The target was a bacterial type II secretion system protein E domain-containing protein.

Target sequence: MVLSTLHTNDSASAVTRLVDMGIEPFLVASSLTAVIAQRLVRRLCFDCRVPYSPSPEQWREIGLAGSPSGSFYQAPGCPACMSTGYRGRAGIFEILVVDDRLRALILTRADSEGIREHALARGMRTILASGAAKVREGITSVEEVLRVTREE

Starting binder sequence: MRELSEEELEDLLEKLLELLDLLREAQEKGEPDPAEKYAREIIKELLKAFPDDPEAIASNRRIIVPTPDGDLVIIILR

Co-folded model of the target and the binder:
């Protein structure tokens, strides 16, 4: 069996894909420990980043509820960042940890929605929500989060 | 490419299990930023131990299967 590539956009779908590829559910349940989805975004240059008021569109695009509040950041570029506006990288994450309840879900062939709901209830933050948190902290830009979370 | 010795694999497993426990605890407490720090450390240790496919690691999907005494499977989607 060759598992060189999984074509899935989220952690819960990776679990169901293993079963769909013919791996016995008891093997998945007994061996799978975690699914870590990571995307790398560029960090805003702290020397030149500037705050601005988020638009309702941007707020919604990164999955935030309610009315816009606080600041987002962008960076025009400076000598410290070689005029790019960015310096270094940060990770945004979606982390599914397999616990006993999730093993039971796998054994009963639960769909990805059921697996995802359980993981969220146990503290998993979606990749978009992780990104949104970094945007609100001024670590990265909306553009960077959208670049790595939008599928082609 | 390179194969780990028994000692190296035992050291890796110990580190991974400790980091996974810390990660799980952080998520259960609603502390996602520490959990993400632990996840980054897990990825760092796996890439250090298994550096053989930067294309697969750099792609959107990767599967890592360490199997010393029981299966410990961590899937990294990148």
């Amino acid at each position: 069996m060759v598992l060189s590539t999984l074509h899935t956009n989220d952690s819960a779908s990776a679990v169901t894909r293993l079963v769909d590829m013919g791996i016995e559910p008891f093997l998945v349940a007994s061996s799978l420990t975690a699914v870590i989805a990571q995307r790398l975004v560029r960090r805003l240059c702290f020397d030149c980043r500037v705050p601005y008021s988020p638009s309702p569109e941007q707020w919604r695009e990164i999955g935030l509820a309610g009315s816009p509040s606080g600041s987002f950041y962008q960076a025009p570029g400076c000598p410290a960042c070689m005029s790019t506006g960015y310096r270094g990288r940060a990770g945004i994450f979606e982390i599914l940890v397999v616990d006993d309840r999730l093993r039971a879900l796998i054994l009963t062939r639960a769909d990805s929605e059921g697996i995802r709901e359980h993981a969220l209830a146990r503290g998993m933050r979606t990749i978009l929500a992780s990104g949104a948190a970094k945007v609100r902290e001024g670590i990265t830009s909306v553009e960077e989060v959208l670049r790595v979370t939008r599928e082609e | 490419m390179r194969e780990l010795s028994e000692e190296e694999l035992e050291d890796l497993l110990e580190k991974l299990l400790e980091l996974l426990d810390l990660l799980r605890e952080a998520q259960e407490k609603g502390e996602p930023d520490p959990a993400e720090k632990y996840a980054r450390e897990i990825i760092k240790e796996l890439l250090k131990a298994f550096p053989d496919d930067p294309e697969a690691i750099a792609s959107n999907r990767r599967i890592i299967v360490p199997t010393p005494d029981g299966d410990l499977v961590i899937i990294i989607l990148r």

All structures and effects on binding were computed, not measured.

The first mutant changed the binder's Ala35 to Leu, Ile43 to Leu and Ile75 to Leu, and was predicted to impair binding severely. In the starting design, Ile43 on the second helix had rested against target Ile36 and Gln38, while Ile75 on the second strand lay among target Leu6, Leu18, Leu32 and Val35. Ala35 had only grazed target Ile95. No reliable complex emerged to show what had changed, and the starting sequence remained the working design.

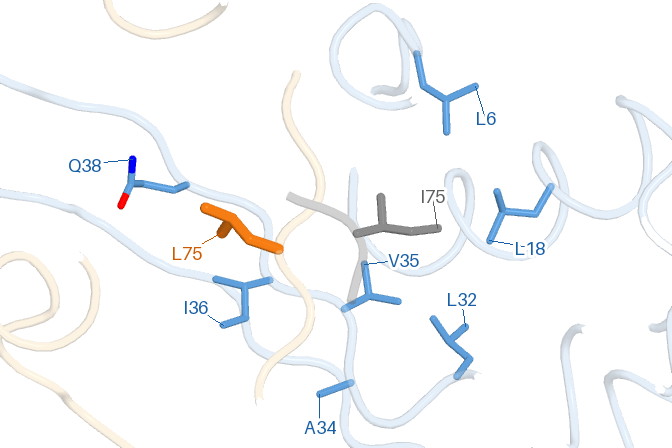
Ile75 to Leu near target Leu6, Leu18, Leu32 and Val35, with the old side chain gray, the new one orange and target residues blue. The close-ups each come from a single predicted structure, whose polar contacts are dashed; the discussion ignores those that don't recur across predictions.

Pairing Pro66 to Ala with Ile75 to Leu was predicted to improve binding. Ala66, on the first strand, just brushed target Ser4. Leu75 stayed against target Leu18, Leu32 and Val35 but lost its backbone hydrogen bonds as the pose shifted: binder Leu77 moved to target Ser31 and Leu32, and binder Asp71 reached target Arg39 and Leu40. The second strand had apparently reversed direction along the target. This became the working design, showing that Leu75 could be accommodated.

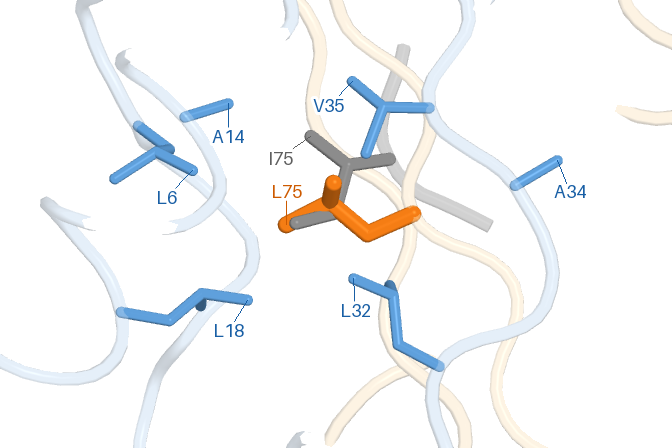
Ile75 to Leu beside target Leu18, Leu32 and Val35.

Glu36 to Phe with Leu75 to Phe was predicted to diminish binding sharply, and gave no dependable pose. Glu36, on the second helix, had formed salt bridges with target Arg125 and Lys134 and a hydrogen bond with target Ser130. Phenylalanine can supply neither, and at position 75 its ring may also have been too bulky.

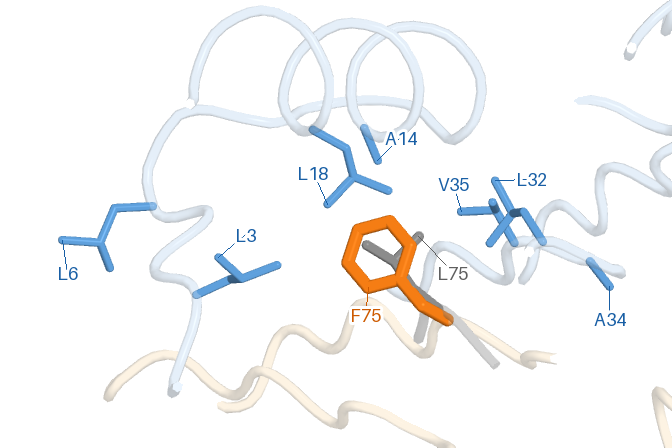
Leu75 to Phe among target Leu18, Leu32 and Val35.

A large boost in binding was predicted for Arg62 to Leu, Val73 to Ile and Leu77 to Phe, and all three were carried forward. On the second strand, Ile73 settled against target Ala37, which valine had only skimmed. Phe77 kept the contacts with target Ser31 and Leu32 and also reached target Leu18. Position 62 made no lasting contact either way. Fuller coverage of this hydrophobic surface was a plausible cause, though no replacement was tested alone.

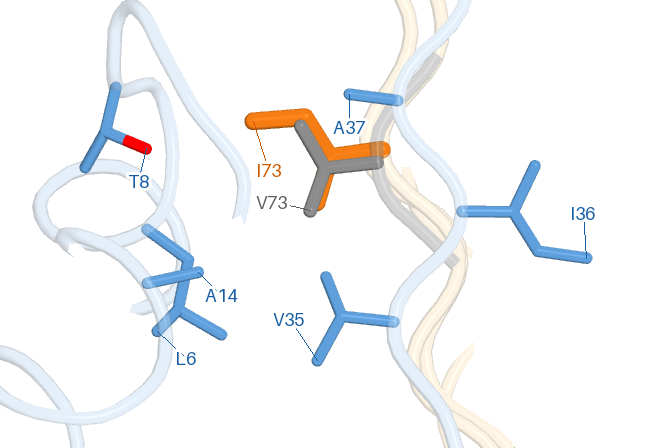
Val73 to Ile near target Ala14, Val35 and Ala37.

Next came Gln27 to His and Pro32 to Met, which were predicted to impair binding. His27, on the first helix, preserved the hydrogen bond to the backbone of target Ile95, but leaned on target Ile95 and Val97 instead of Gly123. Met32 lay against target Arg125 as proline had. Binder Thr67 lost target His7, yet other contacts appeared, leaving no clear explanation. The mutant was set aside.

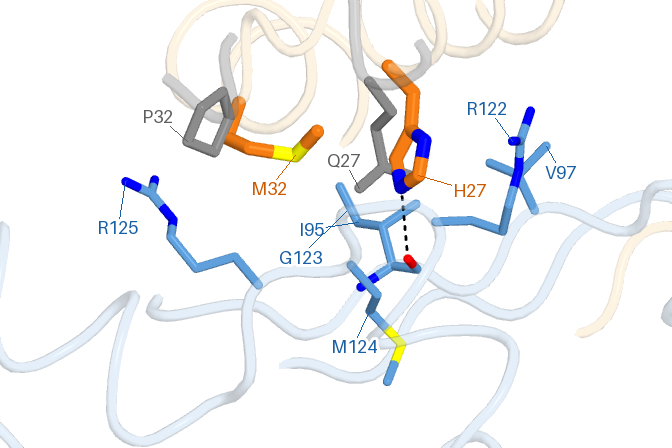
Gln27 to His and Pro32 to Met near target Ile95, Val97, Gly123 and Arg125.

Ile63 to Phe and Ile74 to Met together were predicted to impair binding greatly. Ile63, on the first strand, had been in faint contact with target Leu3 and Leu6, and Ile74 had paired its backbone with target Ile36. Isoleucine favors strands, so losing it may have loosened the binder's sheet, but the modelled complex was too uncertain to tell.

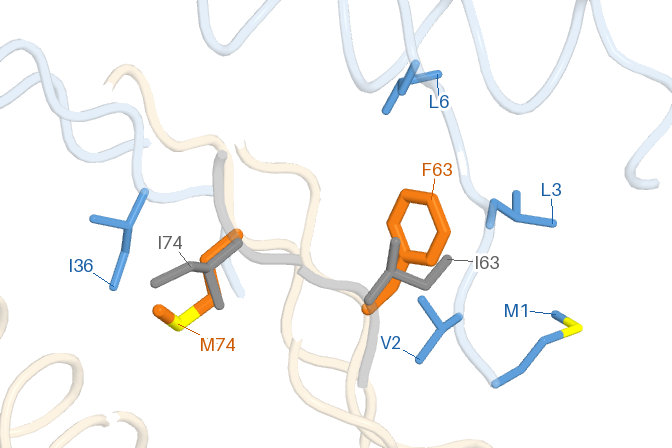
Ile63 to Phe and Ile74 to Met near target Leu3, Leu6 and Ile36.

Binding was predicted to diminish steeply with Leu72 to Glu and Ile74 to Arg. The original residues had hydrogen-bonded through their backbones to target Gln38 and Ile36, respectively. Charged side chains are costly to bury and might have disturbed this pairing, although no trustworthy pose was available to confirm it.

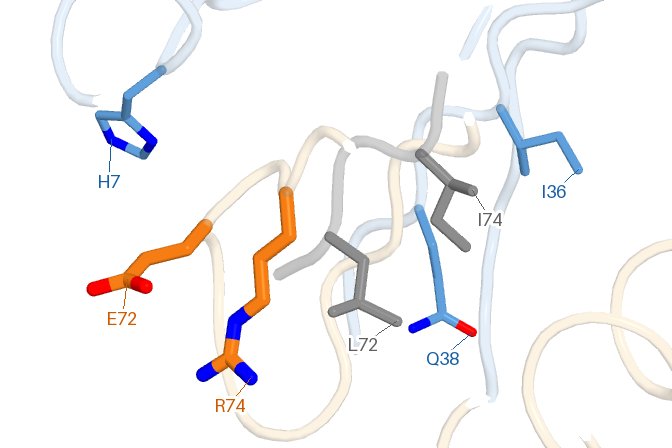
Leu72 to Glu and Ile74 to Arg, overlaid on the earlier pose, near target Ile36 and Gln38.

The mutant carrying Ile43 to Asn and Arg78 to Gln was predicted to impair binding heavily, and its position on the target was unresolved. Ile43 had lain against target Phe93, a poor partner for a small polar amide. The binder's terminal Arg78 had held target Ser31 and Thr33 through its backbone, so those contacts did not explain why its side chain would matter.

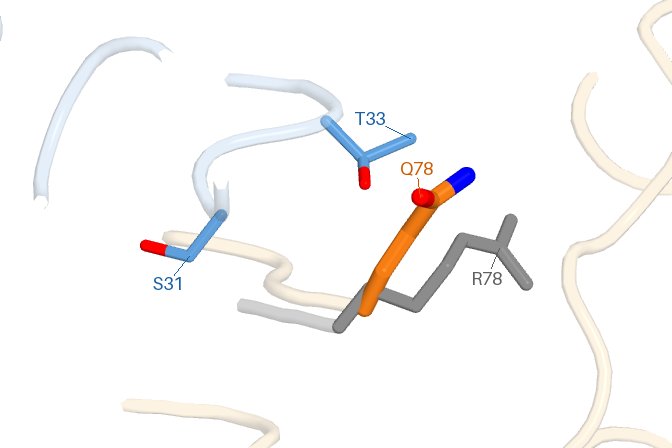
Arg78 to Gln beside target Ser31 and Thr33.

Glu36 to Asp with Arg78 to Met was also predicted to diminish binding greatly, with no credible complex. Aspartate kept the negative charge but is a carbon shorter, perhaps too short to reach target Arg125, Ser130 and Lys134 together. The loss of Arg78 could equally have contributed.

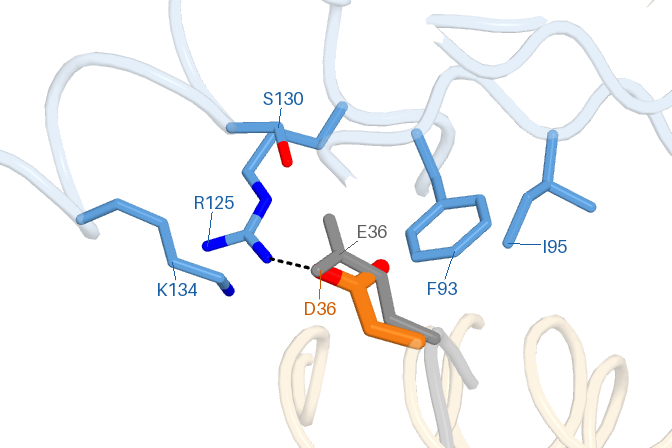
Glu36 to Asp near target Phe93, Arg125, Ser130 and Lys134.

Changing Arg40 to Gln and Glu55 to Gln was predicted to boost binding, and both joined the working design. Gln40, on the second helix, touched target Phe93 as arginine had, while loop position 55 stayed without a regular partner. Binder Asp71 gained a salt bridge to target Arg39, but binder Glu28 lost one to target Arg122. These contacts did not readily account for the gain.

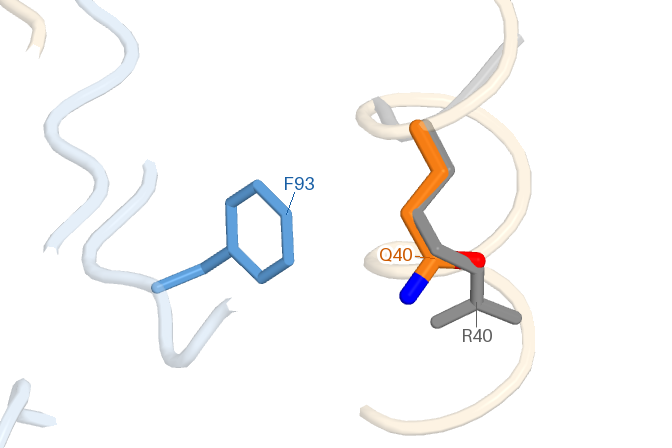
Arg40 to Gln beside target Phe93.

Leu23 to Ile, Ile63 to Met and Ile73 to Lys were predicted to leave binding essentially unchanged. Ile23 kept the first helix's contact with target Ile95, and Met63 met target Leu3 more fully. Lys73 ran alongside target Leu6 and Val35 and hydrogen-bonded to the backbone of target Leu6, Thr8 and Asp10. Those partners for its charged tip probably made lysine tolerable here, but the working design was retained.

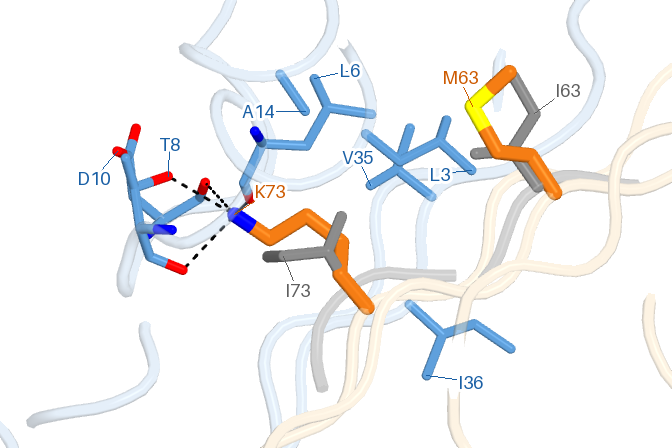
Ile73 to Lys and Ile63 to Met near target Leu3, Leu6, Thr8, Asp10 and Val35.

For Ile42 to Phe, Leu72 to Ser and Ile74 to Leu, the prediction was greatly impaired binding. The pose shifted, and positions 72 and 74 lost their backbone bonds to target Gln38 and Ile36. Phe42, on the second helix, only grazed target Ile36, where isoleucine had sat snugly. Serine and leucine each favor strands less than the residues they replaced, which may have helped undo the pairing.

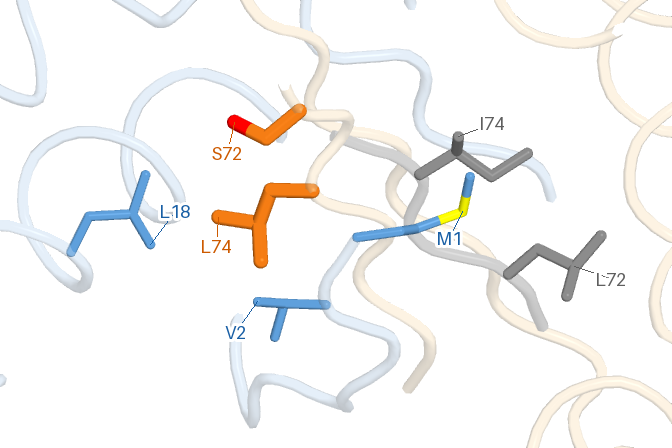
Ile74 to Leu and Leu72 to Ser, with the old binder overlaid on the new pose, near target Met1, Val2 and Leu18.

Glu36 to Gln with Ile74 to Trp was predicted to diminish binding drastically. Trp74 kept its backbone pairing and added side-chain contact with target Ile36. Neutral Gln36, however, lost the links to target Ser130 and Lys134 and hardly reached target Arg125. In the shifted pose, binder Pro32 and Asp33 also let go of Arg125, suggesting that the helix had lost its charged anchor.

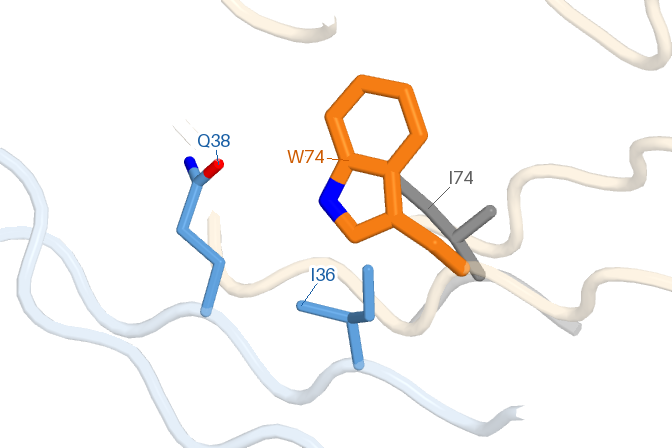
Ile74 to Trp near target Ile36 and Gln38.

Gln27 to Phe and Ile74 to Val were predicted to impair binding. Phe27 spread across target Val97, Arg122, Gly123 and Met124 but could not hydrogen-bond to the backbone of target Ile95. Val74 stayed paired with target Ile36, while binder Arg78 lost its bond to target Thr33. The broader aromatic contact apparently did not offset the losses.

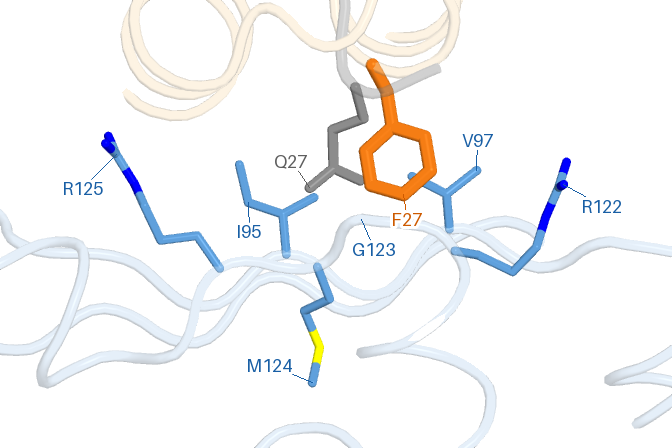
Gln27 to Phe near target Ile95, Val97, Arg122, Gly123 and Met124.

A steep fall in binding was predicted for Arg24 to Phe, Gln40 to Phe and Leu75 to Met. Phe24, on the first helix, still touched target Val97, whereas Phe40 made only slight contact with target Phe93. Met75 retained target Leu18 and Val35 but traded target Leu32 for Leu6. Leucine may have fitted better, though such modest changes hardly explained so large an effect.

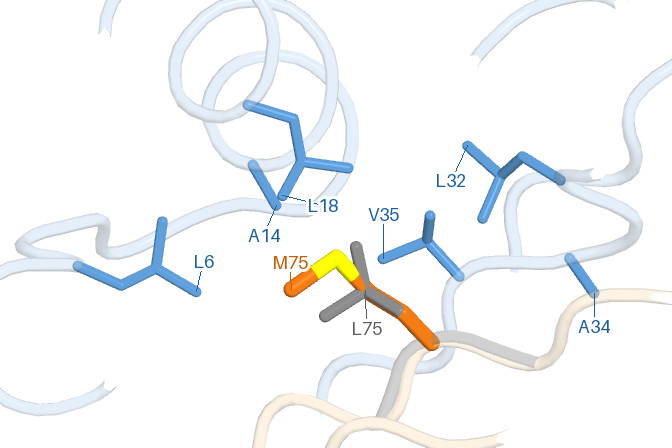
Leu75 to Met among target Leu6, Leu18, Leu32 and Val35.

Gln27 to Arg, Ile73 to Val and Ile76 to Leu were predicted to diminish binding severely. Arg27 kept the bond to target Ile95 and extended to target Gly123 and Met124. Val73 fell short of target Ala37, and Leu76 remained backbone-paired with target Thr33 and Ala34. Binder Pro32 and Asp33 both lost target Arg125, possibly because the new positive charge nearby disturbed it.

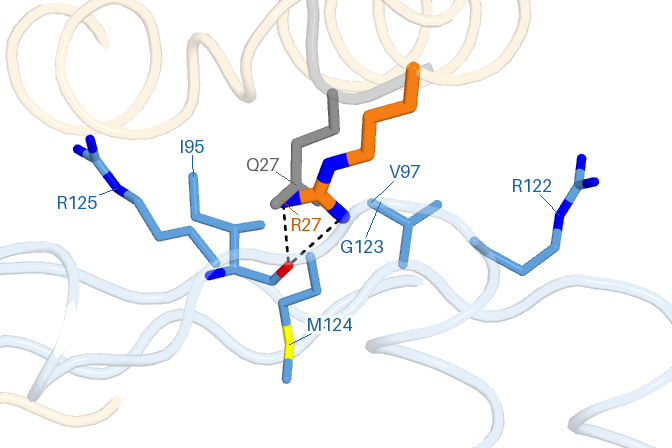
Gln27 to Arg near target Ile95, Gly123, Met124 and Arg125.

With Asp33 to His, Ile74 to Trp and Ile76 to Val, binding was predicted to be strongly impaired. Trp74 gained contacts with target Ile36 and Gln38, and Val76 with target Ala34. His33, however, gave up the salt bridge to target Arg125, while binder Gln27 and Glu36 lost target Ile95 and Phe93, respectively. Gains along the strand seemed to be outweighed by losses along the helices.

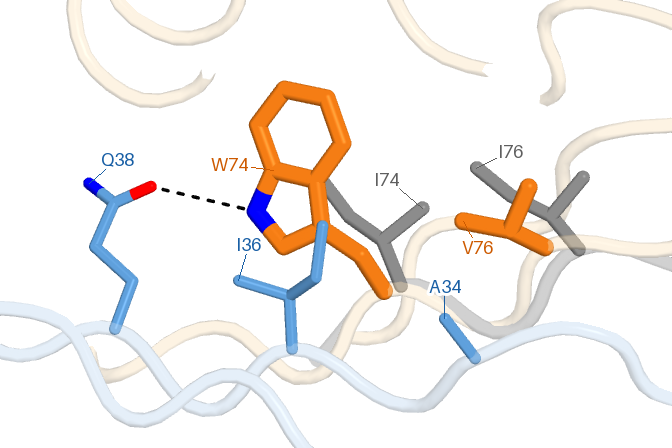
Ile76 to Val and Ile74 to Trp near target Ala34, Ile36 and Gln38.

Ile64 to Val, Thr67 to Lys and Ile76 to Phe were predicted to improve binding, and were kept. On the first strand, Val64 had no stable target partner, while Lys67 exchanged a contact with target His7 for hydrogen bonds to target Asn9 and the backbone of Thr8. Phe76 preserved the strand pairing and laid its ring against target Ala34 and Ile36. Either the new polar bonds or the added hydrophobic cover could have helped.

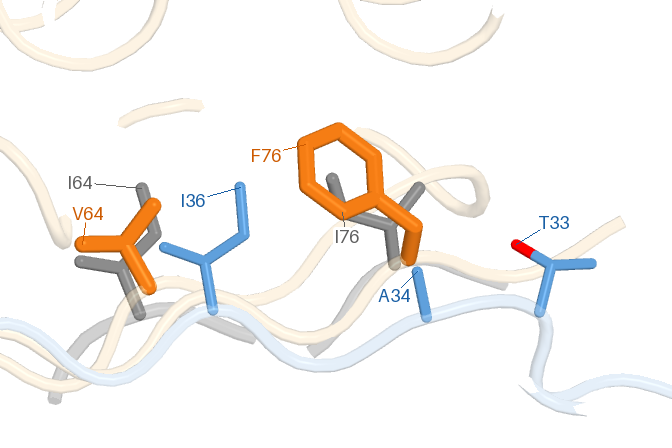
Ile76 to Phe and Ile64 to Val near target Thr33, Ala34 and Ile36.

That mutant was the best overall, with a confidently modelled interface and predicted binding far better than at the start.

Final binder sequence: MRELSEEELEDLLEKLLELLDLLREAQEKGEPDPAEKYAQEIIKELLKAFPDDPQAIASNRLIVVAKPDGDLIILFFR

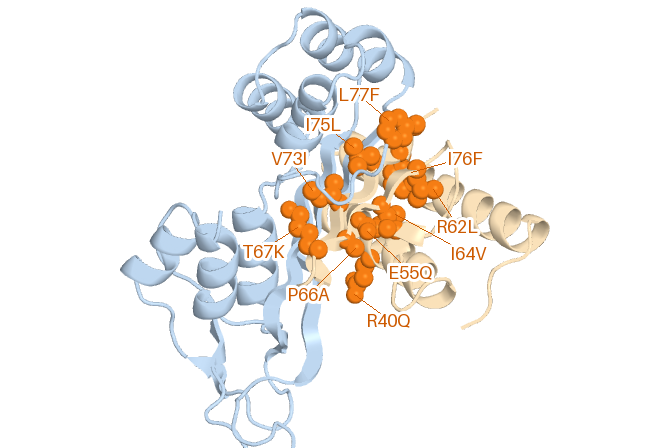
The final complex, with the target pale blue, the binder pale orange and side chains that differ from the start as orange spheres.

Overall, the predictions favored a binder whose positions 72, 74, 76 and 78 paired through the backbone with the target stretch from Ser31 to Gln38. The favored side chains on this strand were hydrophobic: Ile73 by target Ala37, Leu75 and Phe77 against target Leu18 and Leu32, and Phe76 over target Ala34 and Ile36. Position 73 also tolerated lysine, whose tip, like that of binder Lys67, found partners around target Thr8.

On the helices, the predictions favored acidic Asp33 and Glu36 facing target Arg125, with Glu36 also reaching target Ser130 and Lys134. Gln27 suited the backbone of target Ile95, and hydrophobic Leu23, Ala39 and Ile43 covered target Ile36, Phe93 and Ile95.

The changes to avoid were shortening or neutralizing Glu36, removing the charge of Asp33, enlarging Gln27, putting Phe or Met at position 75, and replacing Ile43, Leu72, Ile74 or Arg78. Every such mutant was predicted to impair binding, but each carried several replacements, so the preference at any single position remained an inference.